# Antibody replacements against a Fibrisoma HPt domain-containing protein

The target is an HPt domain-containing protein from Fibrisoma: MTPQNQDTQQLMTVTLQGLQGDVTTLAPQANDLIEQWNKVLGEGYDTRDDVADELYQLKRVLAEGRIAQIASSLHTLCKLTRRAADTADEDTAAQLRQLADTLDDASARIAQSR

The starting binder is an antibody Fv with heavy and light chains: VH: QVQLVQSGAEVKKPGSSVKVSCKASGGTFSSNIFSWVRQAPGQGLEWMGWIVPNIGETNYAQKFQGRVIITADESSNTAYMELNSLKSEDTAVYYCAKEGYIRDYDSGEVYYVGLDIWGQGTMVTVSS VL: DIVLTQTPLSLPVSLGDQASISCRSSQSLTYNGGINFLHWYLQKPGQSPKLLIYKGSNRLSGVPDRFSGSGSGTDFTLKISRVEAEDLGVYFCSQDYQDSPITFGAGTKLELK

The site on the target comprises a helix running through D53 to E64, a turn at G65 and R66, and the next helix from I67 to T76, with A111 and R114 nearby. Heavy CDR-H3 meets the first helix, the light chain surrounds the turn, and CDR-H2 lies along the second helix. Residues are numbered sequentially along each chain, without an antibody numbering scheme. All structures and binding outcomes here are computed, and none has been tested by experiment.

## CDR-L1 at the turn

Light F37->L is predicted to impair binding severely. F37 packs against target E64 in the starting design, whereas the variant has no reliable pose. Leucine keeps the hydrophobic character, so the broad, flat ring may be what matters.

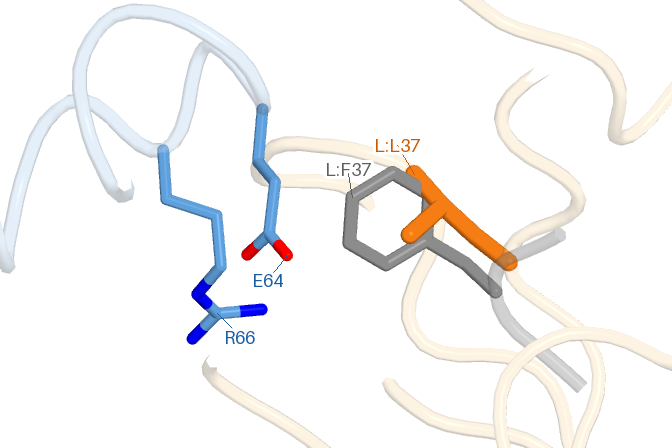
Light F37->L beside target E64 and R66, with the old side chain gray, the new one orange and target residues blue. These views use one predicted model apiece and draw its polar contacts as dashes; the text goes by what most predictions agree on, which may be fewer bonds.

Light Y31->H leaves predicted binding about the same and is not kept. Tyrosine touches target E64 and G65, while histidine retains only E64, and heavy N54 loses its packing on target H75. A smaller ring seems adequate here.

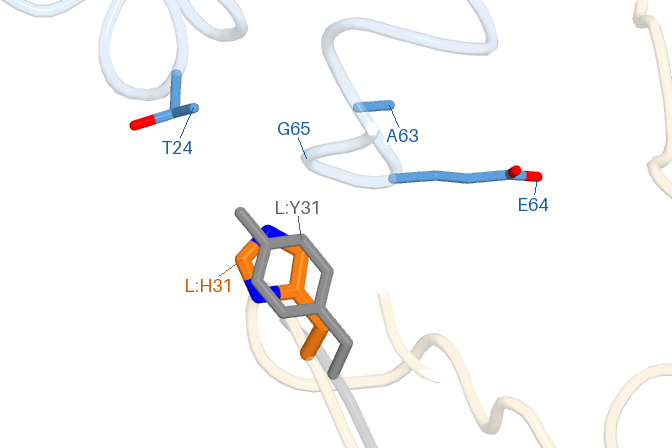
Light Y31->H near target A63, E64 and G65.

## CDR-H2 on the second helix

With heavy I55->Y, predicted binding falls sharply. Isoleucine lies against target A71, S72 and H75, and no dependable pose emerges with tyrosine. Its long, rigid side chain probably fits this close contact poorly.

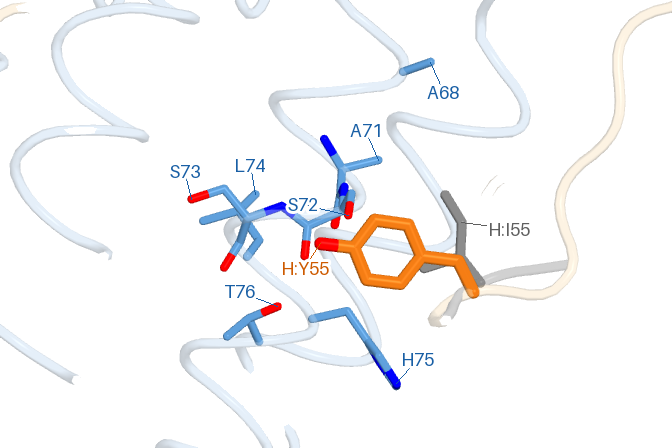
Heavy I55->Y near target A71, S72 and H75, with the variant laid onto the earlier design's pose.

Heavy I55->S is also predicted to impair binding greatly. Again the model cannot place the antibody with confidence. Small, polar serine presumably cannot cover the same patch, which suggests that the position needs nonpolar bulk of a particular shape.

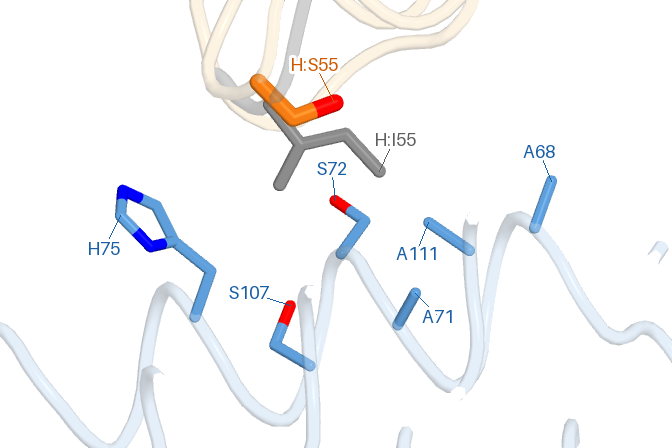
Heavy I55->S near target A71, S72 and H75, with the variant superimposed on the earlier design's pose.

Combining heavy I55->F + heavy Y101->R + light Q98->A brings a large predicted loss of binding. Beforehand, Y101 has no consistent target contact and Q98 only grazes the turn. The ring at heavy 55 is a plausible cause, given the tyrosine result, but the variant has no reliable pose and the three effects cannot be separated.

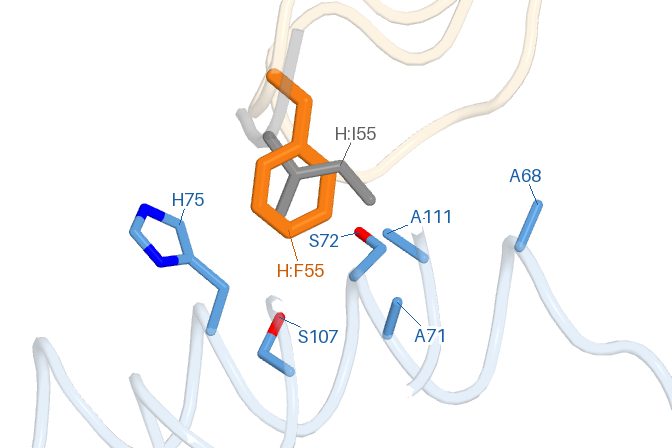
Heavy I55->F beside target A71, S72 and H75.

## CDR-H3 and CDR-L3 around R60 and R66

Heavy E109->F is predicted to weaken binding drastically. The glutamate forms a salt bridge with target R60, which phenylalanine cannot reproduce, and the pose becomes uncertain. With target K59 also close, this patch likely prefers an acid to a hydrophobic ring.

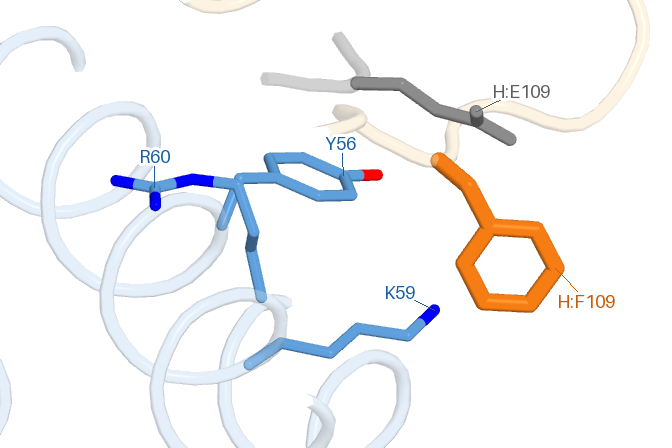
Heavy E109->F near target Y56, K59 and R60.

For heavy E109->I + light F37->W + light Q98->E, predicted binding is far worse. The variant removes the same salt bridge, enlarges the ring against target E64, and puts an acid near that acidic residue. Any of these could contribute, and there is no trustworthy pose to distinguish them.

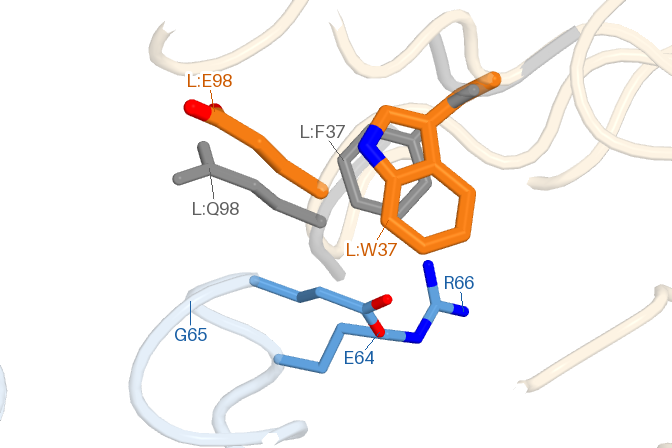
Light F37->W + light Q98->E beside target E64, G65 and R66.

Light D99->F is predicted to impair binding heavily. Aspartate packs against target I67 and hydrogen bonds to its backbone, while the phenylalanine variant finds no convincing pose. Although I67 is hydrophobic, its exposed backbone seems to call for a small polar partner.

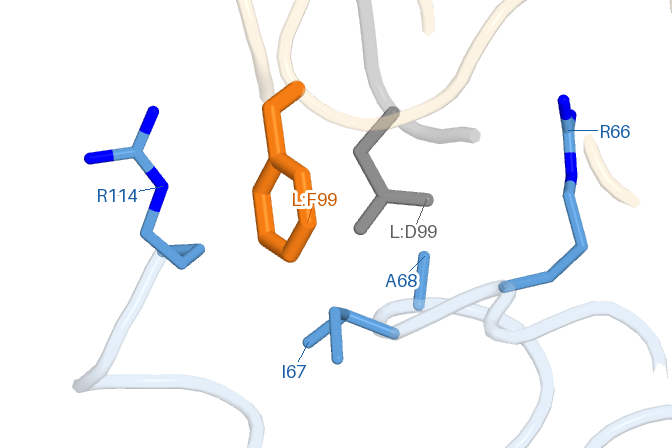
Light D99->F near target R66, I67, A68 and R114.

Heavy V52->L + heavy E99->T + light D96->M makes little difference to predicted binding and is set aside. Both acids lose their salt bridges to target R66, although M96 keeps the backbone hydrogen bond. Heavy 99 also loses its bond to target Q69, and light N32 its bond to target A63. Meanwhile, L52 packs on target A68 and S72, which valine hardly reaches, and light D99 gains contact with R66. The added packing may offset the losses, or those salt bridges may contribute little.

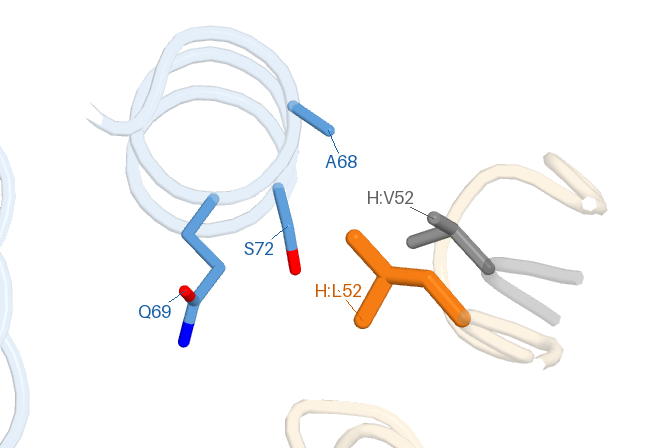
Heavy V52->L beside target A68, Q69 and S72.

Light Q98->R is predicted to improve binding, and this variant becomes the best design so far. Glutamine only brushes the turn, but arginine packs against target G65 and hydrogen bonds to its backbone. Light D99 also gains packing on target R66. Glycine leaves the backbone accessible, and a long hydrogen bond donor appears well suited to reaching it.

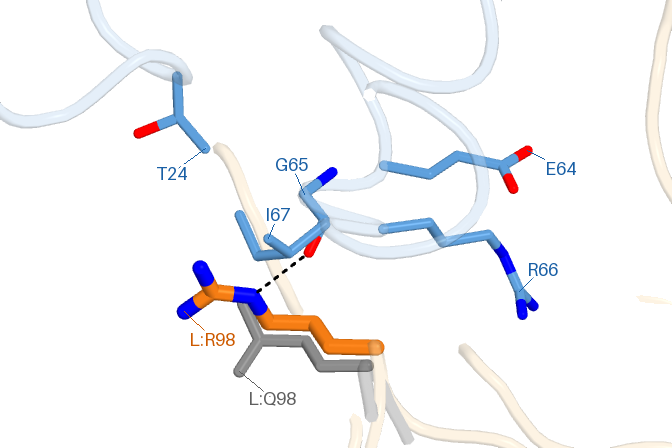
Light Q98->R at target E64, G65 and R66.

Adding heavy Y112->I improves predicted binding further and is carried forward with light R98. Tyrosine hydrogen bonds to target Q57 and packs on R60 and V61, whereas isoleucine packs on R60, E64 and R66. Heavy Y101 takes over the bond to Q57 and packs against it. The compact side chain may fit better among the aliphatic stems of these charged residues, enough to outweigh light K55 now lying near the like-charged R66.

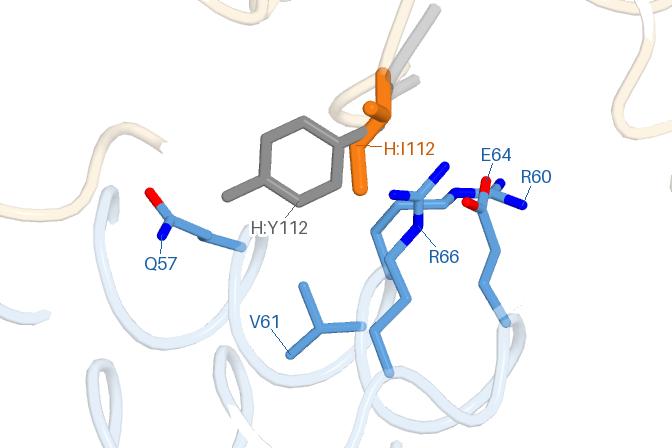
Heavy Y112->I among target Q57, R60, V61, E64 and R66.

## The CDR-H2 and CDR-L1 flanks

On this background, heavy I55->F alone is predicted to impair binding, and is dropped. The ring keeps contact with target S72 and H75 but loses A71. Nearby, heavy W50 leaves target A68, heavy E57 leaves target A111, and heavy N54 loses a hydrogen bond to S72. New contacts with target T76 and K59 apparently do not compensate, suggesting that the ring unseats CDR-H2.

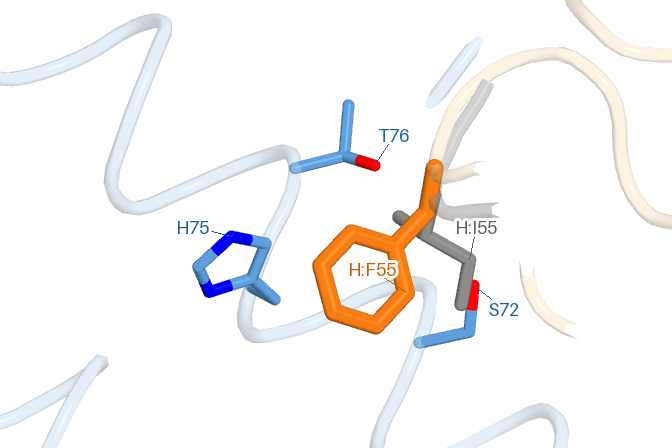
Heavy I55->F near target S72, H75 and T76, with the old binder laid onto the new pose.

Predicted binding also declines with heavy I33->V + light Y31->S + light F37->H, relative to the best design so far. V33 still packs on target Q69, but S31 loses E64 and G65, and H37 keeps E64 while losing R66. Light I35 leaves E64, and light N32 and R98 lose their hydrogen bonds to the target backbone, though light D96 gains one with R66. Thinner packing around the turn is a likely explanation, but no single replacement can be blamed.

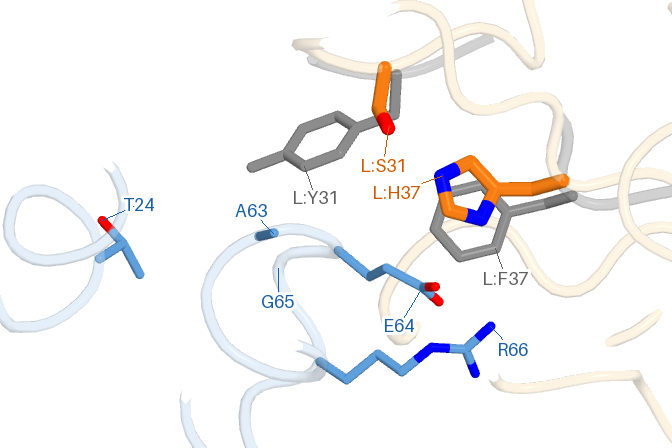
Light F37->H + light Y31->S near target A63, E64, G65 and R66.

## The first helix and the interface margins

Heavy V110->Y has no clear effect on predicted binding and is not adopted. Tyrosine keeps valine's packing on target Y56, and adds a hydrogen bond to D53 and a backbone hydrogen bond with R60. There is evidently room for the ring, but the extra contacts bring no evident benefit.

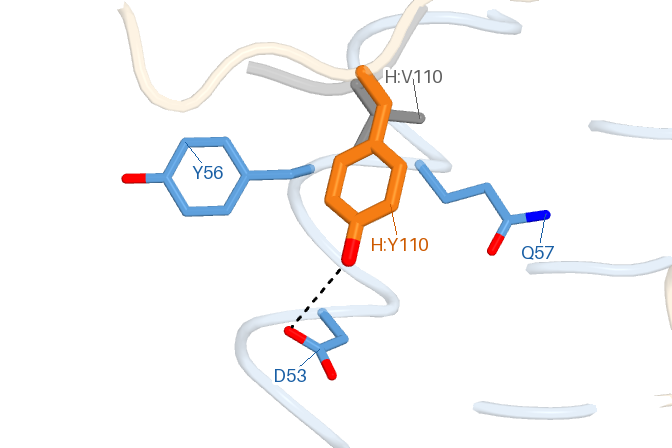
Heavy V110->Y beside target D53, Y56 and Q57.

With heavy N59->S + heavy Y111->L + light D96->E, predicted binding is essentially unchanged, so the best design so far stands. Heavy positions 59 and 111 merely skim target R114 and R60, respectively, before and after, and the longer acid preserves the salt bridge to R66. Hydrogen bonds to target Q69 and Q57 disappear, as does light F37's packing on R66, without an apparent net cost.

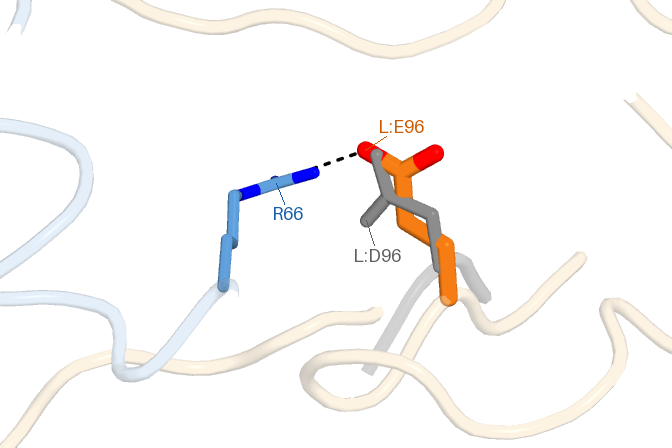
Light D96->E beside target R66.

Heavy F29->Y is neutral for predicted binding and is left out. Neither ring makes a lasting contact with the target, so the added hydroxyl probably has nothing to engage there.

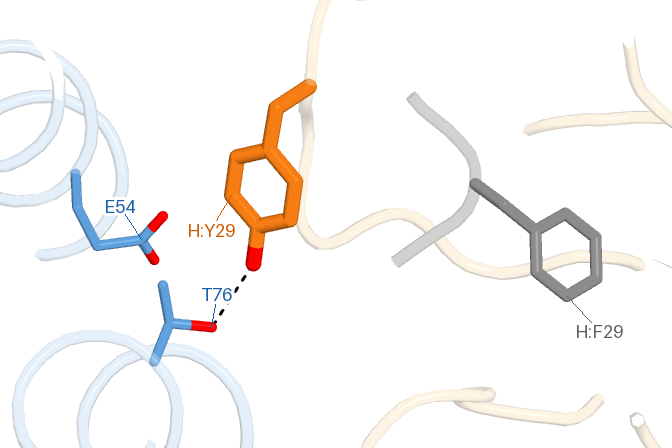
Heavy F29->Y with target E54 and T76, showing the old binder superimposed on the new pose.

Heavy N32->R + heavy V110->Y + light S100->L is predicted to improve binding, and all three replacements are kept. Where asparagine has no stable contact, R32 hydrogen bonds to target Q57, while heavy Y101 gives up its bond to that residue. Y110 again bonds to target D53 and R60, and its packing now spans D53, Y56, Q57 and R60. Heavy E109 gains packing on Y56, while light 100 remains without a steady contact. Since Y110 alone is neutral, the gain seems to need at least one of the other replacements, perhaps R32 working on the same helix.

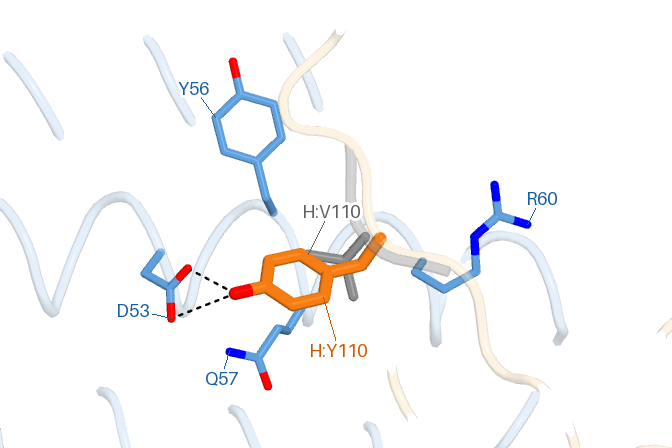
Heavy V110->Y against target D53, Y56, Q57 and R60.

## The whole interface

The best design overall carries heavy N32->R + heavy V110->Y + heavy Y112->I + light Q98->R + light S100->L. It is predicted to bind far better than the starting antibody, with a confidently modelled interface.

Its sequence is: VH: QVQLVQSGAEVKKPGSSVKVSCKASGGTFSSRIFSWVRQAPGQGLEWMGWIVPNIGETNYAQKFQGRVIITADESSNTAYMELNSLKSEDTAVYYCAKEGYIRDYDSGEYYIVGLDIWGQGTMVTVSS VL: DIVLTQTPLSLPVSLGDQASISCRSSQSLTYNGGINFLHWYLQKPGQSPKLLIYKGSNRLSGVPDRFSGSGSGTDFTLKISRVEAEDLGVYFCSQDYRDLPITFGAGTKLELK

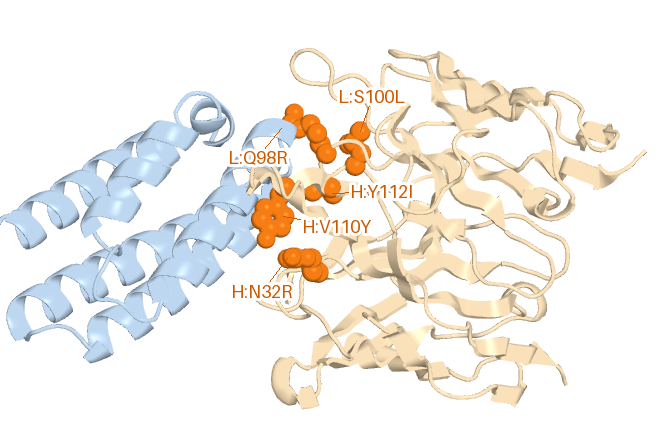
The final complex, with the target pale blue, the binder pale orange and side chains that differ from the start as orange spheres.

At the target's turn, the predictions favor phenylalanine at light 37 against E64, a long donor such as arginine at light 98 for the G65 backbone, and aspartate at light 99 for the I67 backbone. Light 31 accepts tyrosine or histidine. On the second helix, they favor isoleucine at heavy 55 against A71, S72 and H75, with heavy W50 and N54 keeping their neighboring contacts.

Along the first helix, the predictions favor compact, hydrophobic isoleucine at heavy 112 and an acid at heavy 109, which pairs with target R60 at the start and K59 in the final design. Heavy R32 and Y110 around target D53 to R60 are supported only as a set with light L100. The acids at heavy 99 and light 96 appear more negotiable, at least alongside heavy L52.

The replacements to avoid, on these predictions, are aromatic rings or serine at heavy 55, leucine at light 37, and phenylalanine in place of the acid at heavy 109 or light 99.